# Mutating a minibinder against a Micromonospora peptidoglycan binding-like protein

The starting design is an 83-residue minibinder that sets its strands and loops against a peptidoglycan binding-like domain-containing protein from Micromonospora.

Target sequence: MRFGIALALSASMLFAGTPAVASPISVNALSTCNNWRSYNGADVPSYGTNVSCVLRRGNTGKGVFQLQVTMNVCYDYVLAIQGVYPLTADSQFGPSTEKAFRAVQRAVGVTDDGVYGPTTREAMLHQGSNGTGCKWV

Starting design: KSTDVKAVLLQTSEKVPVRLKMDKKGNIEVTFLDEDGNPLEELKATPLRVTPPNRGRVQIGFELEYEGETLQFLAKAKAKDLQ

In silico complex, binder last:
């Protein structure tokens, strides 16, 4: 029996991330995450205290570091399939970090645009604060 | 006690319909579905990773041995839909 996995997405590309109409602020207006903080029991990339921030290829710093650690801890098997586990948590959003992150985005069912932001934050697990597993935020 | 969700086949990123059910011991049972929602009983999933529920959500990793390949999947569900 053939495994019937092939689903053609016949609908035109919908602009993801627009429902809810919560805020007119686009991801292009959000600051780069330059730090991390405890938020809802997990260690989460932040800009100051604000977890509504973005990370992408070319960014550096503590926000990138925490994203790298979270992926190693909570998505080790996803990274392994892509040949990027363990990811070096070097605080640099380089090619390996982008490959890892896009794979995580696909695994959690969001668009794999390589941009960590509020939509992906809500869709993925984060490293629990003080080593307490993996948690939703 | 059961919910139908789309799981992601990690090797290809394809979305696959599955039914998730929690038994009385709290173990997750995974059933693959055809396009009409009917069970494909010949496909035997092995649950591997179930996050403890927090904030009302759970993430489930499971495998299928299929034609000599190990296919890996990830699904998400609301805990209330399984209890």
């Amino acid at each position: 029996m053939r495994f019937g996995i092939a689903l053609a997405l016949s609908a035109s590309m919908l602009f993801a991330g627009t429902p809810a109409v919560a805020s007119p602020i686009s991801v292009n207006a959000l600051s780069t995450c330059n730090n991390w903080r405890s938020y809802n029991g997990a260690d989460v990339p932040s800009y100051g205290t604000n977890v509504s921030c973005v990370l992408r290829r070319g960014n550096t710093g503590k926000g990138v570091f925490q994203l790298q650690v979270t992926m190693n801890v909570c998505y080790d098997y996803v990274l392994a399939i892509q040949g990027v586990y363990p990811l070096t948590a070097d605080s640099q959003f380089g090619p390996s970090t982008e490959k890892a992150f896009r794979a995580v985005q696909r695994a959690v069912g969001v668009t794999d645009d390589g941009v960590y932001g509020p939509t992906t934050r809500e869709a993925m697990l984060h490293q629990g604060s003080n080593g307490t597993g993996c948690k939703w935020v | 006690k059961s919910t139908d969700v789309k799981a992601v086949l990690l090797q290809t990123s394809e979305k696959v319909p599955v039914r998730l059910k929690m038994d009385k011991k709290g173990n997750i049972e995974v059933t693959f579905l055809d396009e009409d929602g009917n069970p494909l009983e010949e496909l035997k999933a092995t649950p591997l990773r179930v996050t403890p529920p927090n904030r009302g959500r759970v993430q489930i990793g499971f495998e299928l041995e299929y034609e000599g390949e190990t296919l890996q999947f990830l699904a998400k569900a609301k805990a209330k839909d399984l209890q």

The binder's Leu10 lies among the target's helical residues Tyr77, Val78, Ile81 and Ala107, while binder Asn54, Arg55, Arg57, Gln59 and Lys76 gather around target Trp136. All structures and outcomes here are computed predictions, not measurements. Each round mutates the baseline, the best design so far, and every mutation refers to a binder position.

## Around the target's Trp136

Round 1, N54Q+Q59I, comes out far behind in the prediction, with no reliable binding mode. In the baseline, the binder's strand residue Gln59 hydrogen-bonds to target Tyr75 and Tyr77, which an isoleucine side chain cannot do. That is a plausible cost, though the loop at position 54 changes too.

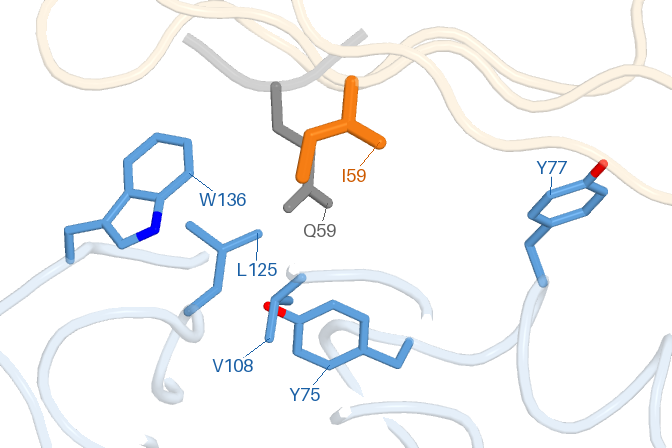
Q59I near target Tyr75, Tyr77 and Trp136, with the old side chain gray, the new one orange and target residues blue. In every panel, a dashed line is a polar contact in that particular model; the discussion ignores those that don't recur across predictions.

With L43V+N54Y, round 2 is expected to be a much weaker binder and cannot be placed with confidence. Binder Leu43 has no steady target contact, but Asn54 touches target Lys135 and hydrogen-bonds to the Trp136 backbone. A bulky ring may not suit that loop position.

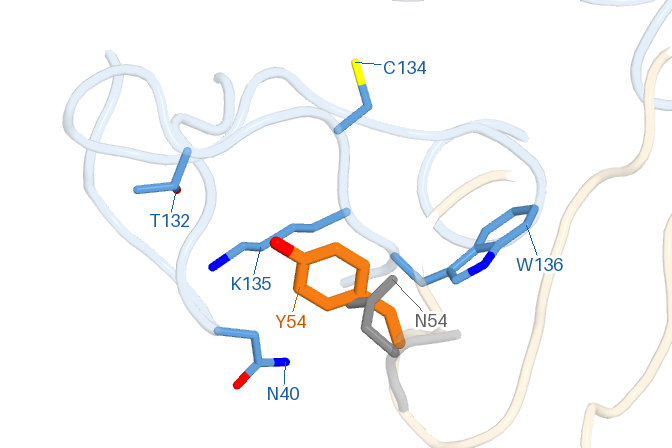
N54Y laid onto the earlier design's pose, near target Lys135 and Trp136.

## The helical face and its edges

Round 3 makes S13L+E14Q and falls far behind in the prediction, leaving the complex uncertain. Of these strand neighbors, only Ser13 steadily engages the target, hydrogen-bonding to Arg106. Leucine lacks the hydroxyl, although that loss alone may not explain so large a drop.

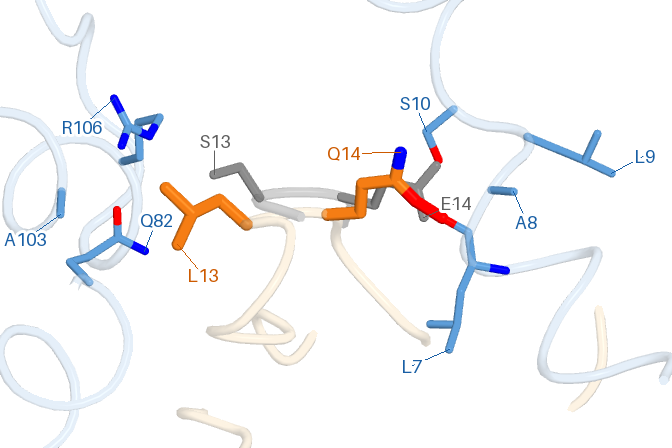
E14Q and S13L, with target residues including Gln82, Ala103 and Arg106.

L10F+V16W, in round 4, is also expected to bind much more weakly, and no dependable arrangement emerges. Binder Leu10 fits the hydrophobic patch on the target's helices, and Val16 rests against target Ile5. Either aromatic replacement could crowd its site.

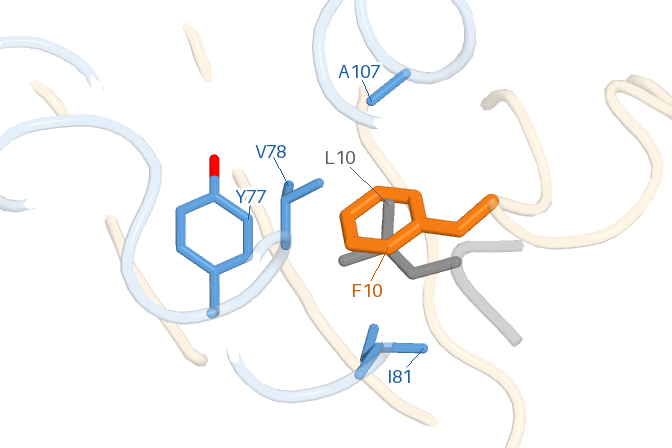
L10F among target Tyr77, Val78, Ile81 and Ala107.

## The binder's arginines and outlying positions

Round 5 pairs R57Y+Y66W and comes out far behind in the prediction, without a trustworthy pose. Binder Tyr66 only grazes target Met1, whereas Arg57 hydrogen-bonds to the target's Glu122 backbone and lies against Trp136. Arginine's long reach and hydrogen-bond donors suit backbone carbonyls, so its removal is the likelier cause.

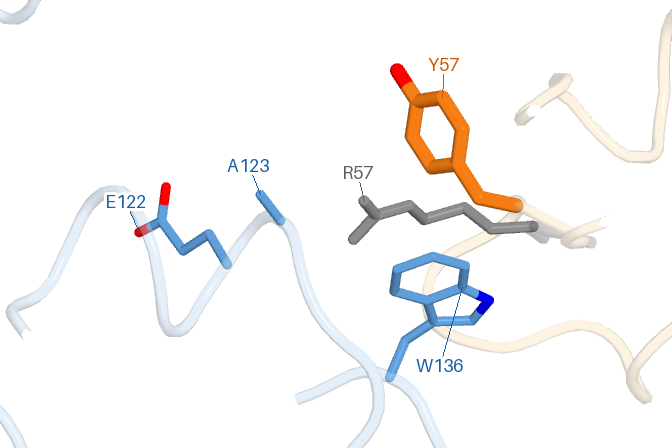
R57Y laid onto the earlier design's pose, beside target Glu122, Ala123 and Trp136.

Round 6, L43I+R55Q, is expected to be a far weaker binder. The binder's loop residue Arg55 spans target Asn40, Trp136 and Val137; the shorter glutamine trades that packing for a hydrogen bond to the Trp136 backbone. Binder Ile43 picks up target Ile5, but the new contacts apparently do not compensate.

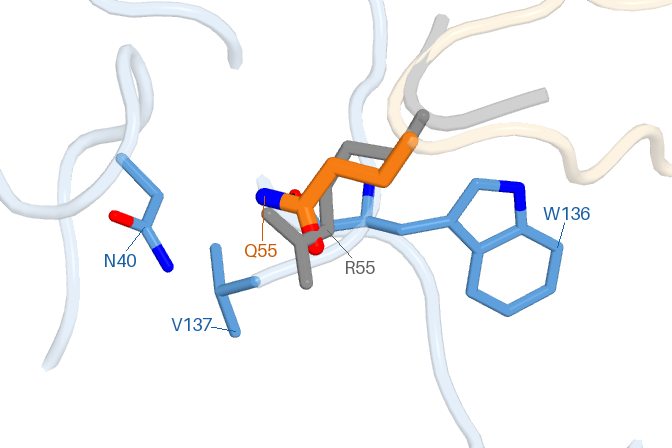
R55Q near target Asn40, Trp136 and Val137.

In round 7, L40Q+L64I comes out behind in the prediction. Neither the loop position nor the strand position holds a steady target contact before or after, so the contacts do not explain the loss.

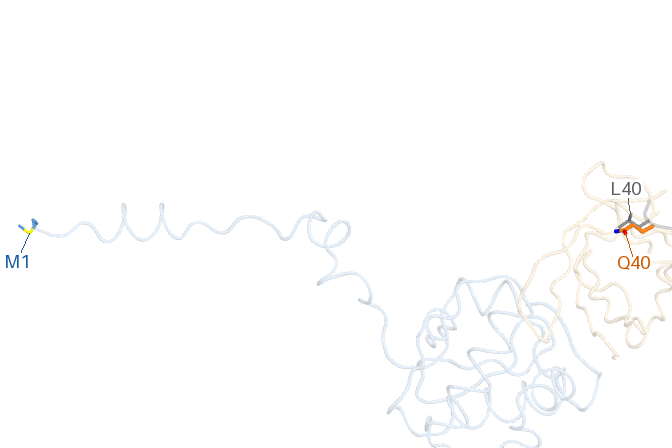
L40Q, with target Met1.

Round 8 combines E14R+R57Y and is expected to bind far more weakly, with its placement unresolved. Binder Glu14 has no lasting contact to lose. The shared mutation with round 5 strengthens the suspicion that tyrosine cannot replace Arg57's reach to the target backbone.

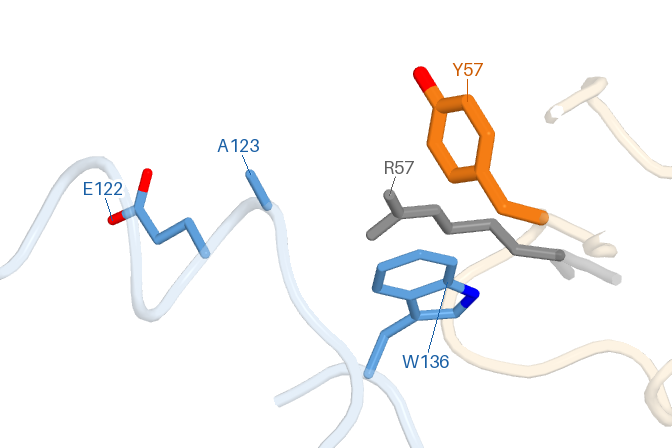
R57Y near target Glu122, Ala123 and Trp136.

V8A+K15M puts round 9 far behind in the prediction. Binder Ala8 still touches target Ala107, position 15 stays off the interface, and binder Leu74 even gains target Tyr75. The contacts give no clear reason, though a smaller side chain may fill its space less well.

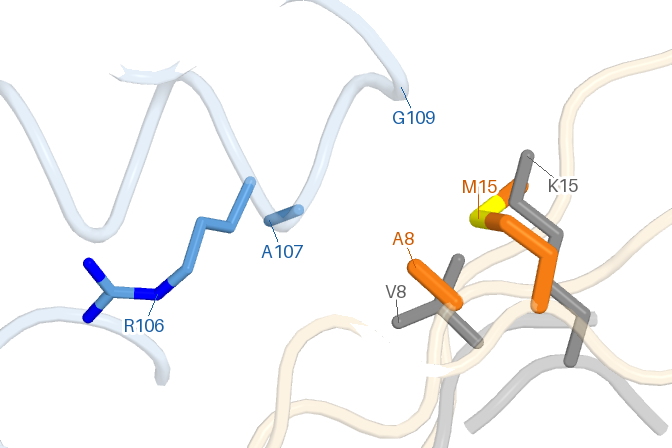
V8A and K15M, with target Arg106, Ala107 and Gly109.

Round 10, L43D+R55G, is expected to be a much weaker binder. Glycine gives up all of Arg55's packing on target Asn40, Trp136 and Val137, and may loosen the loop. Binder Asp43 adds no steady contact in return.

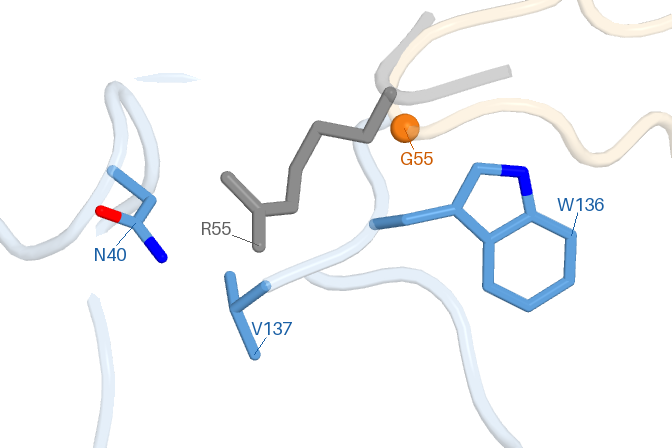
R55G beside target Asn40, Trp136 and Val137.

For round 11, R49Y+R55Y lands far behind in the prediction. Binder Tyr49 keeps contact with target Tyr77 but loses the salt bridge to Asp76. Binder Tyr55 hydrogen-bonds to target Asn40 and keeps Trp136, yet misses Val137. The pose shifts and binder Gln59 stops packing against target Tyr75, so no single cause stands out.

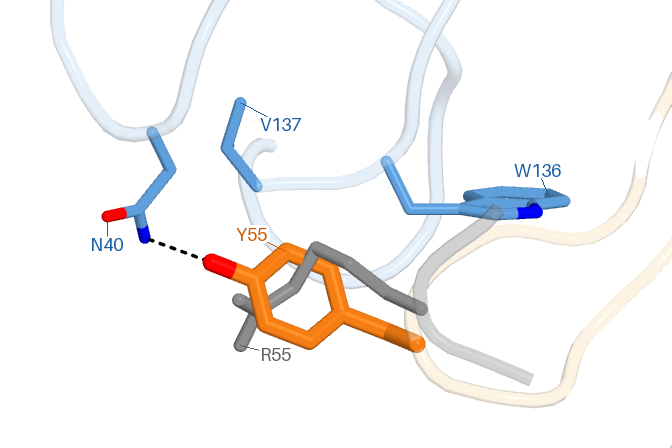
R55Y with target Asn40, Trp136 and Val137.

## Target Ala107, Val108 and Tyr77

Round 12 introduces L10I+F73W and is expected to bind much more weakly. Binder Ile10 retains target Tyr77, Val78 and Ile81 but no longer reaches Ala107. Binder Trp73 finds target Phe3, while Lys76 loses its packing on target Val108. Leucine's shape may matter here as well as its hydrophobicity.

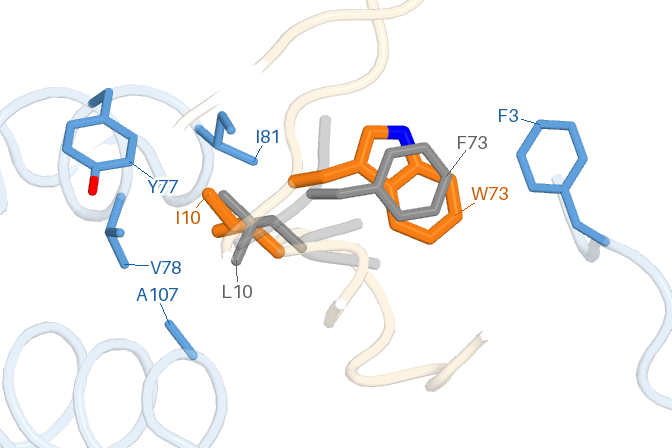
L10I and F73W, with target Phe3, Tyr77, Val78, Ile81 and Ala107.

R49D+K76I, in round 13, comes out about level in the prediction, and the baseline stays. Binder Asp49 loses the target's Asp76 and Tyr77. Binder Ile76 keeps lysine's packing on target Val108 and Trp136, without its hydrogen bonds to the Val108 and Ala123 backbone.

Elsewhere, binder Arg55 gains a bond to the target's Val137 backbone, Arg57 loses its backbone bond to Trp136, and Gln59 loses packing on Tyr75. The salt bridge and lysine's hydrogen bonds seem dispensable, at least in this combination.

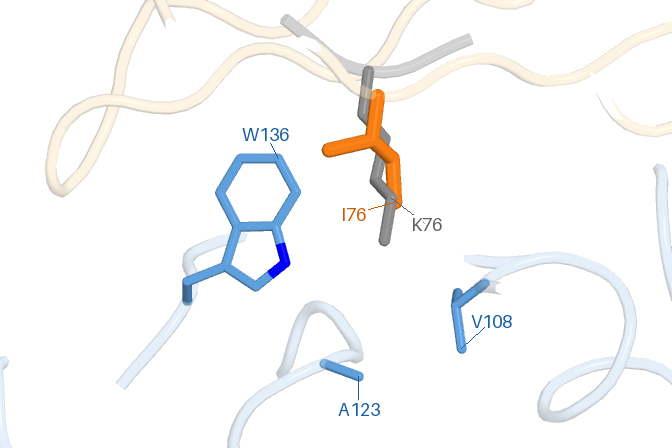
K76I near target Val108, Ala123 and Trp136.

## The loop facing target Lys135 to Val137

Round 14, P53A+R55Q, is expected to be a far weaker binder and yields no convincing complex. Binder Pro53 has no steady target contact, but its rigidity may shape the loop. Glutamine again replaces the long arginine that covers target Trp136 and Val137.

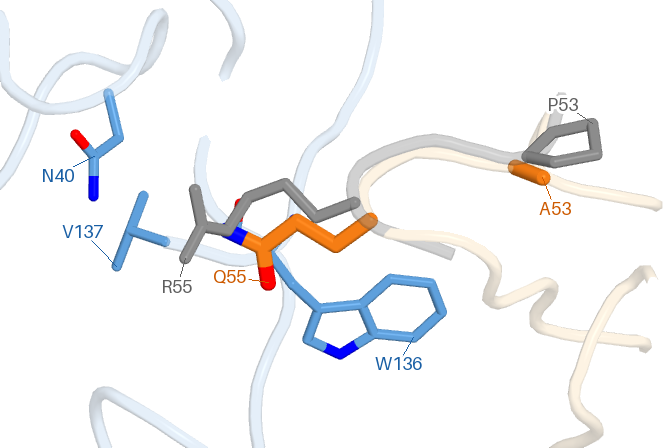
R55Q and P53A, with target Asn40, Trp136 and Val137.

Round 15 makes L43N+N54Q, comes out ahead in the prediction and becomes the baseline. Binder Gln54 keeps the contact with target Lys135 and the hydrogen bond to the Trp136 backbone, and now also packs against Trp136. The pose shifts, binder Leu74 gains target Tyr75, and Asn43 makes no steady contact.

An extra methylene plausibly extends the amide's reach, though neither mutation is tested alone. Since N54Q is tolerated here, Q59I becomes the main suspect for round 1.

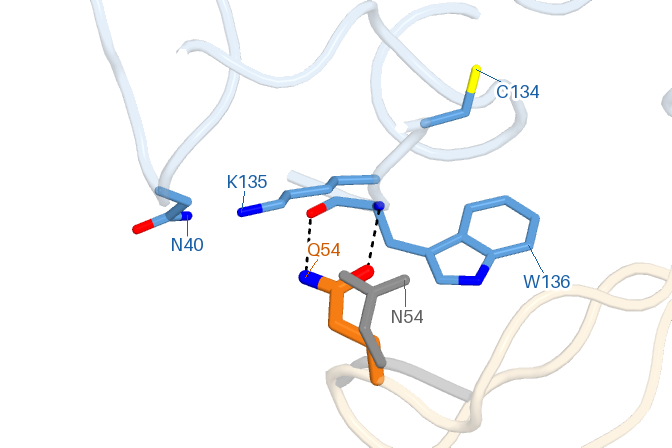
N54Q near target Asn40, Cys134, Lys135 and Trp136.

## Across the helices and Trp136

On this baseline, round 16 adds L10F+R55Q and falls far behind in the prediction, with no credible docking. Both sites bear on the target: Leu10 on the hydrophobic patch, Arg55 on Trp136 and Val137. Each mutation has accompanied a large loss before, so either could be responsible.

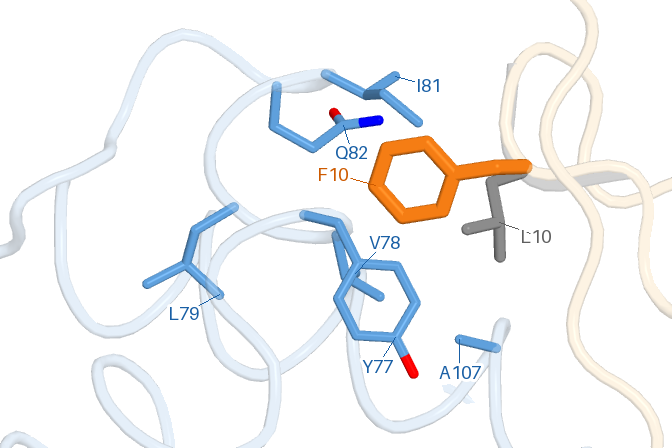
L10F laid onto the earlier design's pose, near target Tyr77, Val78, Ile81 and Ala107.

With E42P+R57L, round 17 is expected to bind far more weakly, and its position on the target is uncertain. Leucine cannot supply Arg57's side-chain hydrogen bond to the target's Glu122 backbone. Proline might also distort the binder loop at position 42, which has no steady target contact.

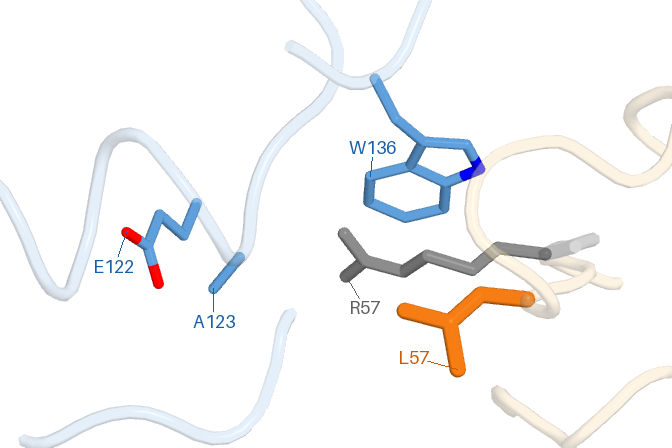
R57L beside target Glu122, Ala123 and Trp136.

Round 18, S13L+V58I, comes out behind in the prediction. Binder Leu13 packs against target Gln82, Ala103 and Arg106, now bonding to Arg106 through its backbone, while position 58 still just brushes target Trp136. The pose shifts: binder Leu10 gains a backbone bond to target Gln82, but Arg49 loses its salt bridge and Leu74 loses target Tyr75. The larger residue may gain local packing at the expense of the overall fit.

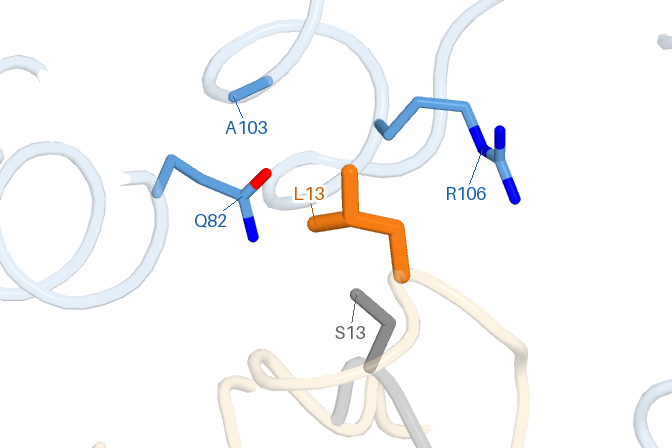
S13L with target Gln82, Ala103 and Arg106.

Round 19, G61Y+E63V, is expected to be a stronger binder and becomes the baseline. Binder Tyr61 packs against target Tyr77, where glycine had no steady contact. Val63 stays off the interface, and binder Leu74 loses target Tyr75. Aromatic packing is a plausible source of the gain, but both replacements also suit a strand better, and their effects are not separated.

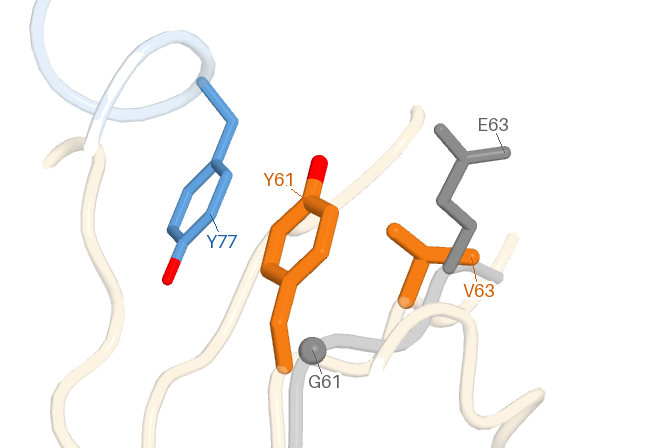
G61Y and E63V, with target Tyr77.

## The resulting design

The best design carries L43N+N54Q+G61Y+E63V. It comes out far ahead of the start in the prediction, with a confidently modelled interface.

Final design: KSTDVKAVLLQTSEKVPVRLKMDKKGNIEVTFLDEDGNPLEENKATPLRVTPPQRGRVQIYFVLEYEGETLQFLAKAKAKDLQ

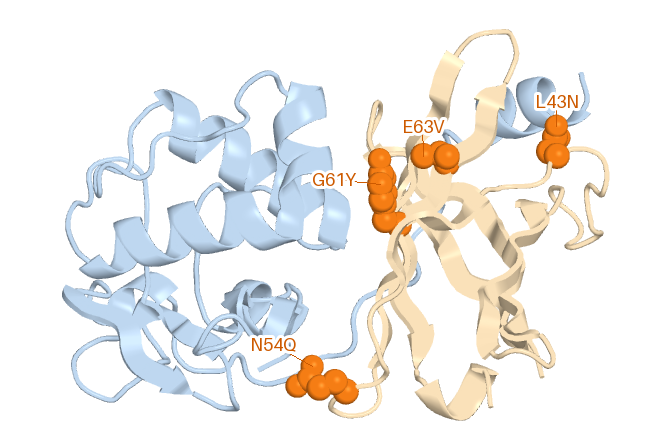
The whole final complex, with the target pale blue, the binder pale orange and side chains that differ from the start as orange spheres.

## What this target wants

On the target's helices, the predictions favor hydrophobic packing: leucine at binder position 10 against Tyr77, Val78, Ile81 and Ala107, supported by Val8 and Leu74, with tyrosine at 61 against Tyr77. At the edge, they favor a small polar residue, Ser13, facing target Arg106.

Around target Trp136, they favor long polar side chains that combine packing with hydrogen bonding. Binder Gln54 and Arg57 reach the target backbone, Arg55 covers Trp136 and Val137, and Gln59 bonds to Tyr75 and Tyr77. Binder Arg49 and Lys76 appear more negotiable.

Because every mutation is paired with another, these preferences are inferences. With that limit, the predictions argue against replacing binder Arg55, Arg57 or Gln59, reshaping Leu10, putting tyrosine at 54 or leucine at 13, and assuming that positions away from the interface are free to change.